# Binder variants against a Penicillium lipid transfer protein

The target is the phosphatidylglycerol/phosphatidylinositol transfer protein from Penicillium.

Target sequence: MKFSKFAFPIFLASTLATSTSDFEWKSCGLDSDIFHPLEVEMSPDSPKSGEPVNINFKGTLSKPIEDGSSALVTVHMNFIKIYQKEVDICGDFLDGTGISCPIPPGDLSITKTYMRGFPDFPPMIITTHVKAYTADEADIACLVLMLDKPARFDLK

Starting binder: MVLSIDARKEDGIIYVRVLLEDEDGDRYTADRRIRANASPLLSDSPLLTVFRLRDEDGDEYFEFVVVDQDDGEILSATRFYPKDQ

Co-folded model of the target and the binder:
Amino acid sequence: MKFSKFAFPIFLASTLATSTSDFEWKSCGLDSDIFHPLEVEMSPDSPKSGEPVNINFKGTLSKPIEDGSSALVTVHMNFIKIYQKEVDICGDFLDGTGISCPIPPGDLSITKTYMRGFPDFPPMIITTHVKAYTADEADIACLVLMLDKPARFDLK
Amino acid sequence: MVLSIDARKEDGIIYVRVLLEDEDGDRYTADRRIRANASPLLSDSPLLTVFRLRDEDGDEYFEFVVVDQDDGEILSATRFYPKDQ
């Protein structure tokens, strides 16, 4: 084998961009929750400093989401709380998404855009806990989002 | 938007001056006295948090992170090496 284009099989084996998955999510909710999450996606997967970031929430609703629904959002960086606020789902969260309350039951896809994105920051773990509930305190959702910027060299 | 951060360490307290500009272009100076390893008790937005970290060479540094308390967005993250003082 004398092809220079071939000469890097280790490079072809699996080193291409497989270490760029920084985002994970899980449900901390119950089957009785109003929102049944199927997927939460961050786009782009490894955003550059200052690049807008989209978070898409997909799932199903067993009941409508009405005005007065709220979420307690808690953010930690490396296990230090940097933000905690109760947000109005139908106002603050849905603003700019093109969706308004009441949100009918059935399939749901919501994209929230963060235009400022992230500044350049060191390898850290950002954890977002979302606990959502109705005005009558019925459970809507419980989500944990985790962005883990790895300690590996980020030369790309 | 954070325009500048000046910091110095004396007797376990970090003295910070942060120059900020809001979206209307108005500027203000935030002078803070921050214990490393503690979140400041602030009622205003933005909030400065300081992390003690090590780089790949093992050198200690502090990361100054400014977070908008209205929407939770990270506005700035700036590194300070106390040993370069």

All structures and outcomes here are computed predictions, and none has been confirmed by experiment.

## 1. L53Q+Q69M

Binder L53 rests against target P122, and binder Q69 hydrogen-bonds to the backbone of target I82. Per the model, binding after these swaps moves downward relative to the running best, which is still the starting design. The variant cannot be placed reliably. Losing the polar side chain at 69 may matter, but neither swap is tested alone.

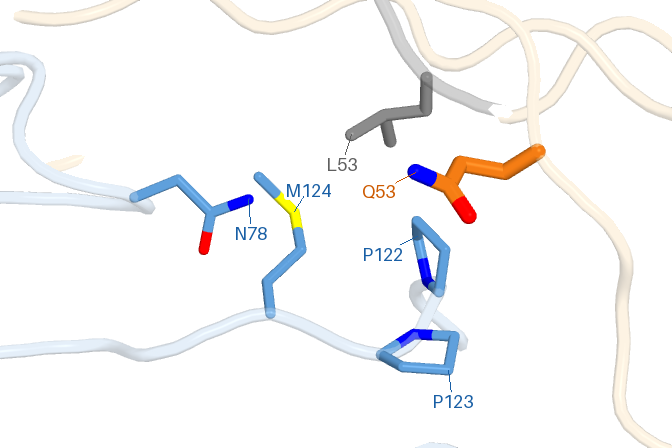
L53Q laid onto the earlier pose near target N78, P122, P123 and M124, with the old side chain gray, the new one orange and target residues blue. The close-ups each come from a single predicted structure, whose polar contacts are dashed; the text goes by what most predictions agree on, which may be fewer bonds.

## 2. S39L+L53W+E56V

Binder S39 grazes target I80 and K81, L53 lies on target P122, and loop residue E56 contacts target F153. The predicted effect is strongly unfavorable for binding. No dependable pose emerges. Tryptophan may be too bulky at 53, though the other swaps could equally be responsible.

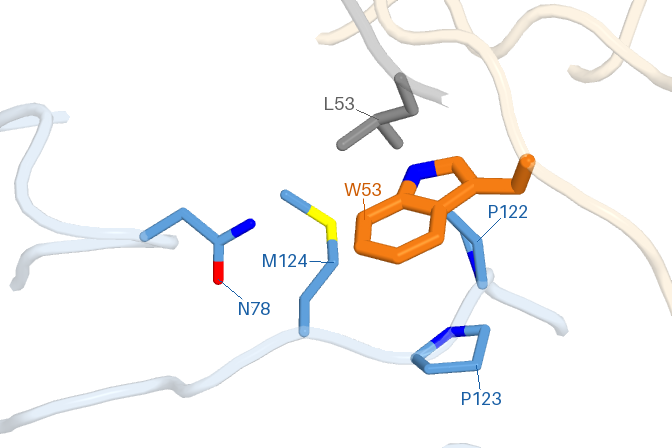
L53W laid onto the earlier pose near target N78, P122, P123 and M124.

## 3. D71N+E73M

Binder loop residues D71 and E73 both form salt bridges with target R116, and E73 also packs against it. This variant's predicted affinity is much lower than that of the running best. Its placement is uncertain, plausibly because the arginine loses both acidic partners at once.

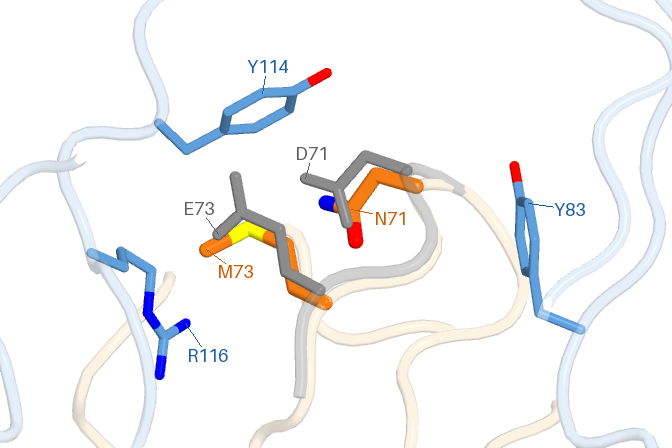
D71N+E73M with target Y83, Y114 and R116.

## 4. L47R+L53Q+E63T

Binder L47 only brushes target I82, while L53 and E63, on adjacent strands, both lean on target P122. Modelled binding improves, and this variant becomes the running best.

Binder R47 has no lasting contact. Q53 hydrogen-bonds to the backbone of target P123 and packs against target M124. T63 stays on target P122, joined by binder Y61 and R79. Binder D70 gains a salt bridge with target K85, while D71 loses its bridge to target R116. Glutamine's amide suits an exposed backbone, and uncharged threonine may suit the proline ring, but credit belongs to the set. Since L53Q also appears in variant 1, its companions seem to matter.

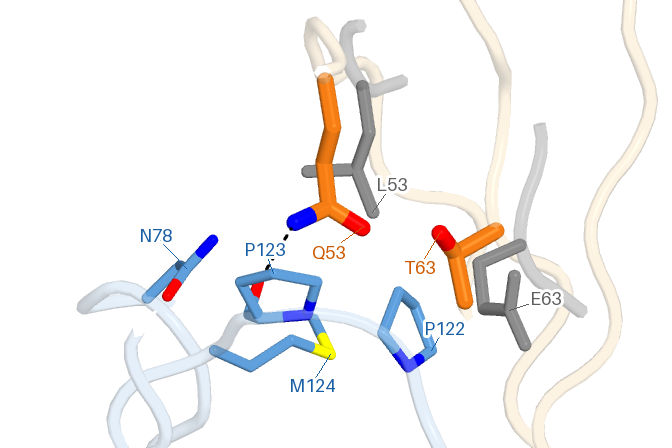
L53Q+E63T with target N78, P122, P123 and M124.

## 5. E56Y+G72V+I74M

All three binder positions lie in loops. E56 sits near the like charge of target D154, G72 skims target Y83, and I74 covers target M77, F118 and P119. Per the model, binding moves sharply downward.

Binder Y56 reaches target R152, V72 meets target Y83, and M74 trades target F118 for F121. Binder R79 gains a salt bridge with target D154. However, Q53 leaves target M124, and both V67 and Q69 lose their contacts with target I82. These losses may outweigh the gains.

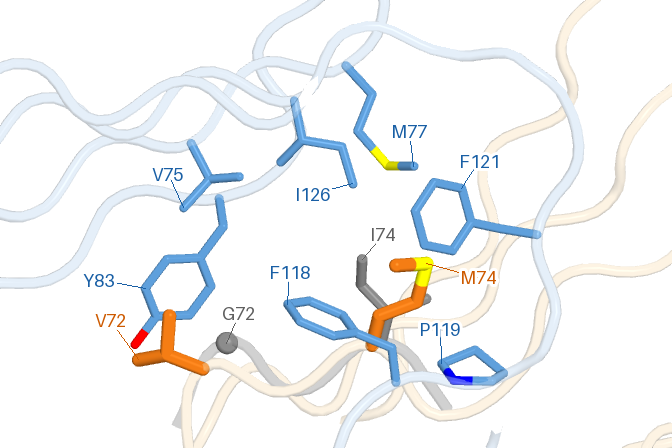
G72V+I74M with target M77, Y83, F118, P119 and F121.

## 6. F51L+T63I+A77I

Binder strand residue F51 spans target M77, N78, I80 and M124. T63 touches target P122, and A77 touches target F121. The computed effect is unfavorable for binding.

Binder L51 retains only target M77 and I80. I63 stays on target P122, and I77 adds target P119. Binder V67 picks up target Y83, while Q53 gains a hydrogen bond to target N78 but leaves M124. Leucine may be too small to cover the patch that the phenyl ring spans.

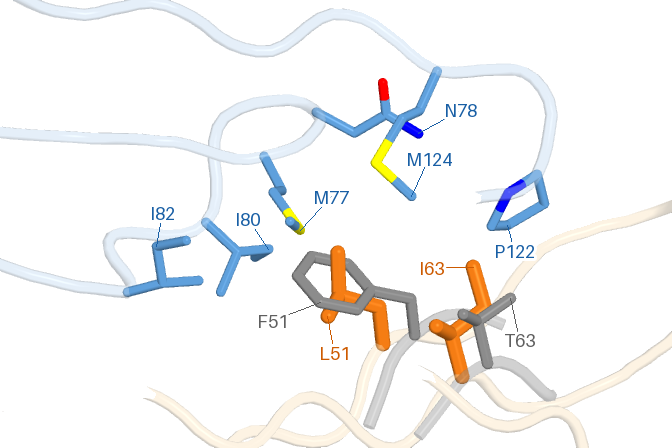
F51L+T63I with target M77, N78, I80, P122 and M124.

## 7. F51M+T63K+I74L

Binder F51 covers the patch around target M77, T63 meets target P122, and I74 lies against target M77, F118 and P119. Predicted affinity is far below that of the running best. The model finds no trustworthy arrangement. Losing a flat ring and placing a charge beside a nonpolar proline could both contribute.

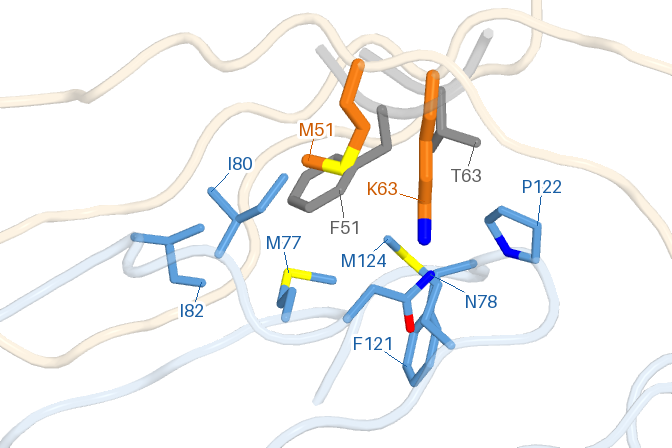
F51M+T63K laid onto the earlier pose near target M77, I80, P122 and M124.

## 8. F51Y+V67F+S76A

Binder F51 contacts target M77, N78, I80 and M124, V67 rests on target I82, and S76 grazes target P119. Modelled binding worsens greatly. The pose is unresolved. An added hydroxyl at 51 or a large ring at 67 might crowd the interface.

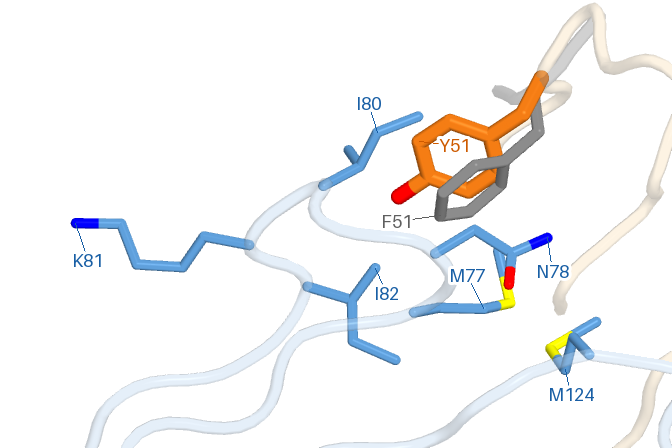
F51Y with target M77, N78, I80 and M124.

## 9. V65P+G72M

Binder strand residue V65 packs against target M77, and loop residue G72 barely reaches target Y83. Per the model, binding moves steeply downward. No credible pose results. Proline lacks the backbone NH used in strand pairing, and replacing glycine may strain the loop.

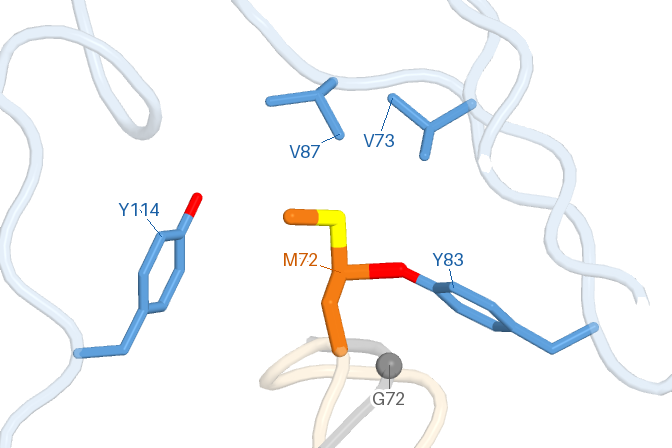
G72M with target V73, Y83, V87 and Y114.

## 10. Q69L+I74L

Binder Q69 hydrogen-bonds to the backbone of target I82, and I74 contacts target M77, F118 and P119. The predicted effect on binding is unfavorable.

Binder L69 merely brushes target I82 and Y83, and L74 keeps only target P119. Binder D70 loses its backbone bond to target Y83 and its salt bridge with target K85. Binder L41, E56 and V67 gain contacts with target R116, R152 and Y83, respectively, apparently without compensating. As in variant 1, a nonpolar residue at 69 may loosen the loop's hold.

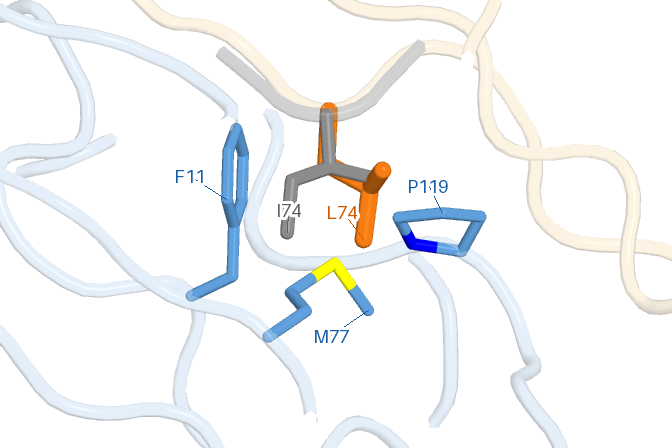
I74L with target F11, M77 and P119, the old binder laid onto the new pose.

## 11. T49V+D71W

Binder strand residue T49 sits against target I82, while D71 now only skims target Y83 and R116. Computed affinity is much lower than that of the running best. The variant has no reliable placement. Valine resembles threonine in shape, so the large tryptophan is a tempting but unproven explanation.

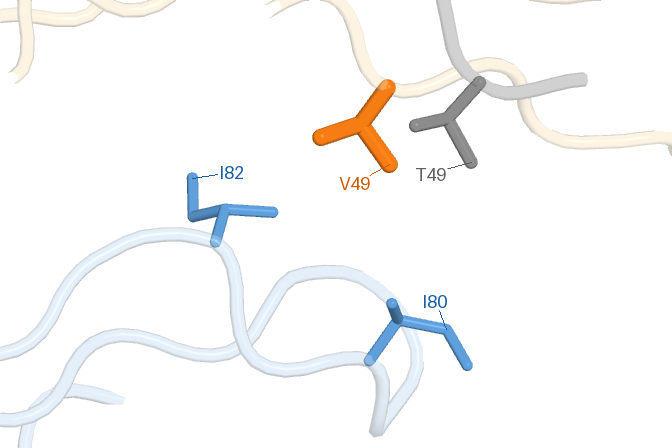
T49V with target I80 and I82.

## 12. F51E+V67I+E73M

Binder F51 covers the patch around target M77, V67 touches target I82, and E73 pairs with target R116. Predicted binding worsens markedly. No pose is convincing. The swaps put a charge on a largely nonpolar patch and remove the arginine's remaining acidic partner, and either could be costly.

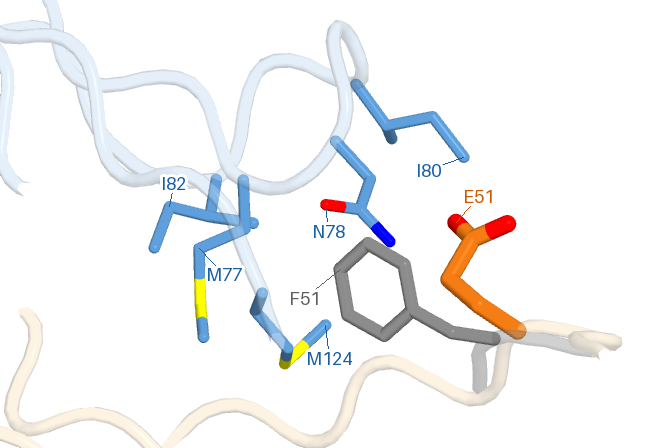
F51E laid onto the earlier pose near target M77, N78, I80 and M124.

## 13. Y61R+T63S+D70Y

Binder Y61 and T63 both lean on target P122. D70 makes backbone hydrogen bonds with target Y83 and K85, plus a salt bridge with K85. Per the model, binding moves far downward. The complex remains poorly defined. Losing the ring and methyl group beside the proline may matter, as may losing the acid.

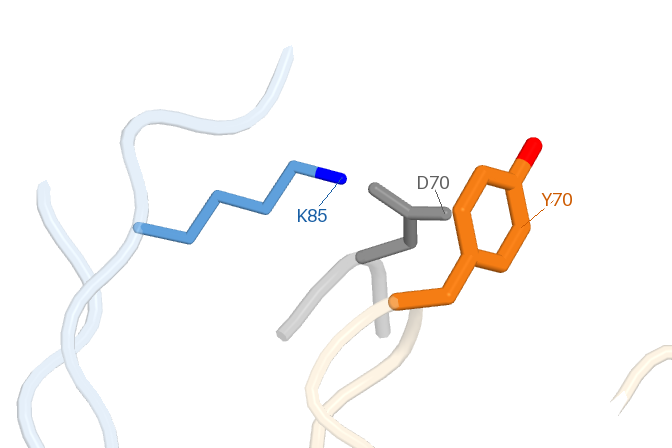
D70Y with target K85.

## 14. A7P+L41P

Neither binder strand residue, A7 or L41, touches the target consistently. The predicted effect is favorable for binding, and both swaps enter the running best. The prolines make no steady target contact either, so contacts do not explain the gain. An effect on the binder's own shape is possible.

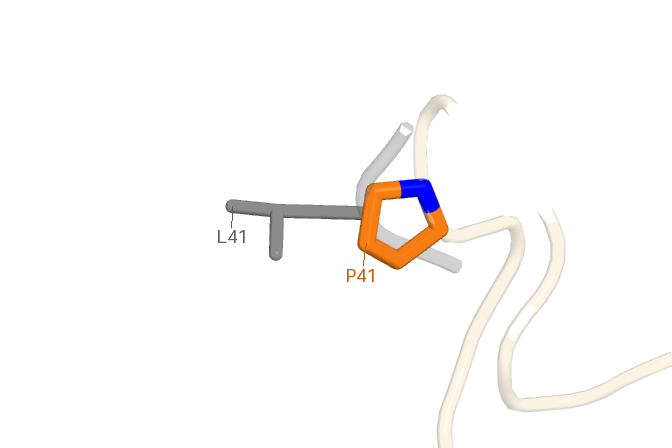
L41P, with no target residue close enough to draw.

## 15. Y61R+D70N

Binder Y61 lies on target P122, and D70 makes backbone hydrogen bonds with target Y83 and K85. Modelled affinity is far lower than that of the running best.

Binder R61 still reaches target P122, and N70 keeps only the bond to target K85. The pose shifts: binder Q53, E56 and A77 leave target M124, A151 and F121, respectively, while T63, V67 and S76 gain contacts with target M124, Y83 and D120. Tyrosine's flat face against the proline may help fix the binder's position.

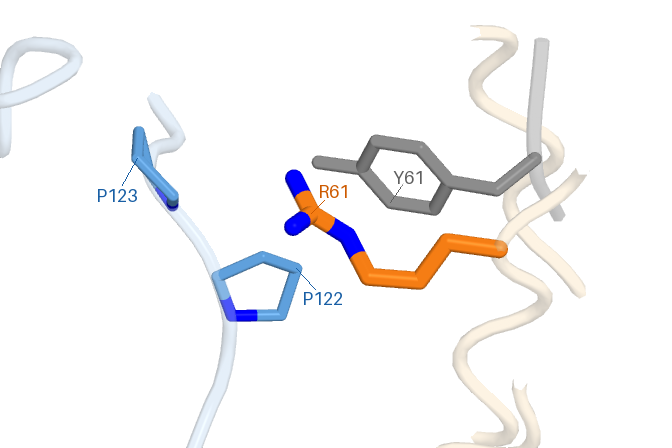
Y61R with target P122 and P123.

## 16. F51P+Y61Q

Binder F51 spans target M77, N78, I80 and M124, and Y61 rests on target P122. Computed binding worsens severely. No reliable pose is found, probably because two interface rings disappear together and a proline interrupts a contacting strand.

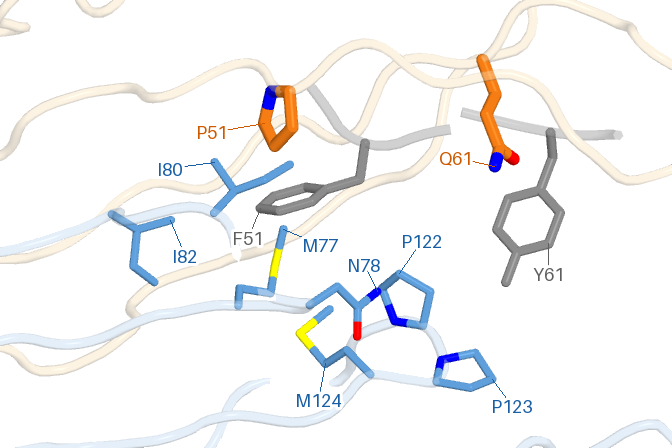
F51P+Y61Q with target M77, I80, P122 and M124.

## 17. V67L+D70N

Binder V67 contacts target I82, and D70 makes backbone bonds with target Y83 and K85. Per the model, binding moves downward.

Binder L67 touches both target I82 and Y83, but N70 bonds only to target K85, and Q69 loses its bond to target I82. The longer leucine or the neutralized aspartate may disturb the loop's alignment with this target strand.

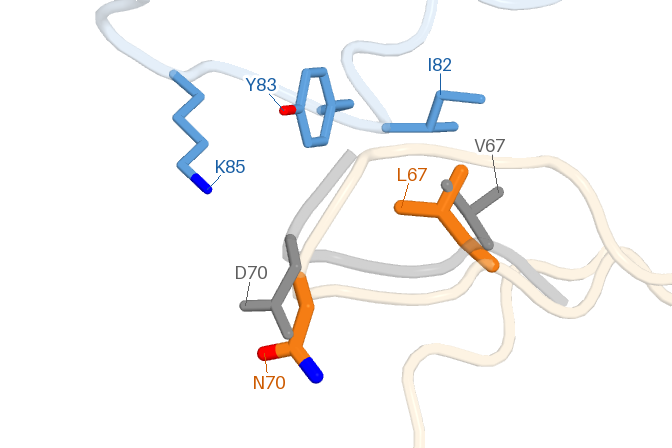
V67L+D70N with target I82, Y83 and K85.

## 18. Y28F+P40V+E56K

Binder strand residues Y28 and P40 have no persistent target contact, while E56 lies against target A151. The predicted effect is strongly favorable for binding, and all three swaps are kept.

Binder F28 and V40 also lack steady contacts, and K56 only grazes target K156. Elsewhere, binder N37 meets target I80, V67 adds target Y83, and R79 forms a salt bridge with target D154. D70 loses its backbone bond to target Y83, so that bond seems dispensable. Removing an acid near target D154 may help, and valine may make a more regular strand than proline. Neither idea is isolated, and variants 2 and 5 also remove that acid yet fare poorly.

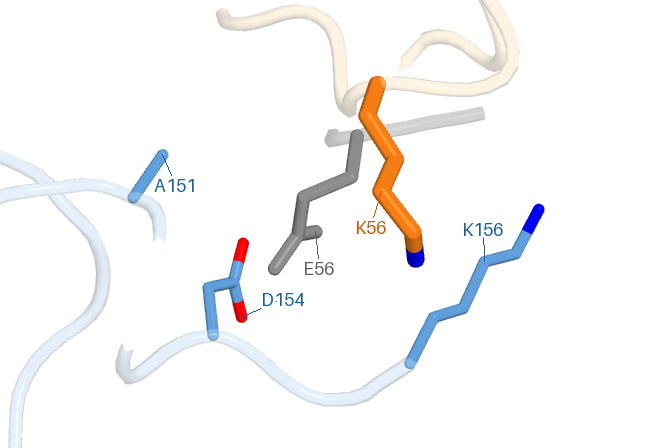
E56K with target A151, D154 and K156.

## The best design and what the predictions favor

Variant 18 is the overall best, carrying A7P+Y28F+P40V+L41P+L47R+L53Q+E56K+E63T. It has a confidently modelled interface and far better predicted binding than the start.

Final binder: MVLSIDPRKEDGIIYVRVLLEDEDGDRFTADRRIRANASVPLSDSPRLTVFRQRDKDGDEYFTFVVVDQDDGEILSATRFYPKDQ

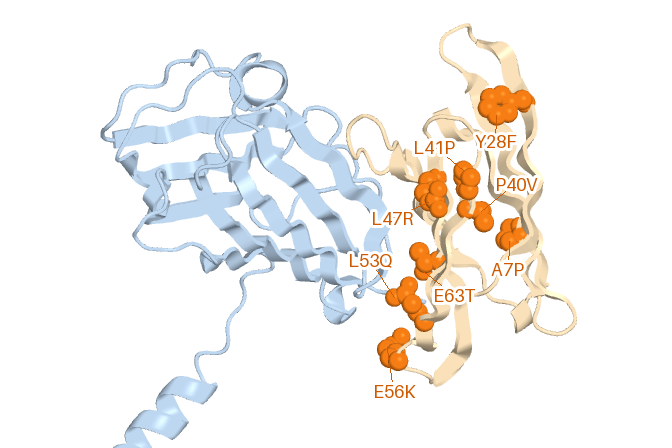
The final complex, with the target pale blue, the binder pale orange and side chains that differ from the start as orange spheres.

The predictions favor a binder sheet that covers the target's nonpolar surface. Binder F51 supplies a phenyl ring over target M77, N78, I80 and M124, flanked by compact side chains: V65 on target M77, T49 and V67 on target I82, and N37 on target I80. The target's P119–M124 stretch takes branched I74, small A77, aromatic Y61, uncharged T63 and an amide at Q53 for the backbone of target P123.

Around that center, the predictions favor polar partners. Binder Q69 and D70 hydrogen-bond with target I82 and K85, respectively. Binder E73 pairs with target R116, R79 with target D154, and D55 and D59 with target K156, against which binder Y81 also packs.

The predictions argue against replacing binder F51, Y61, Q69, D70, E73 or I74, enlarging V67 or G72, or putting proline at 51 or 65. Every variant doing so scores worse, though always with several swaps at once, so these cautions remain inferences. Positions away from the interface also merit attention, since swaps there can improve predicted binding.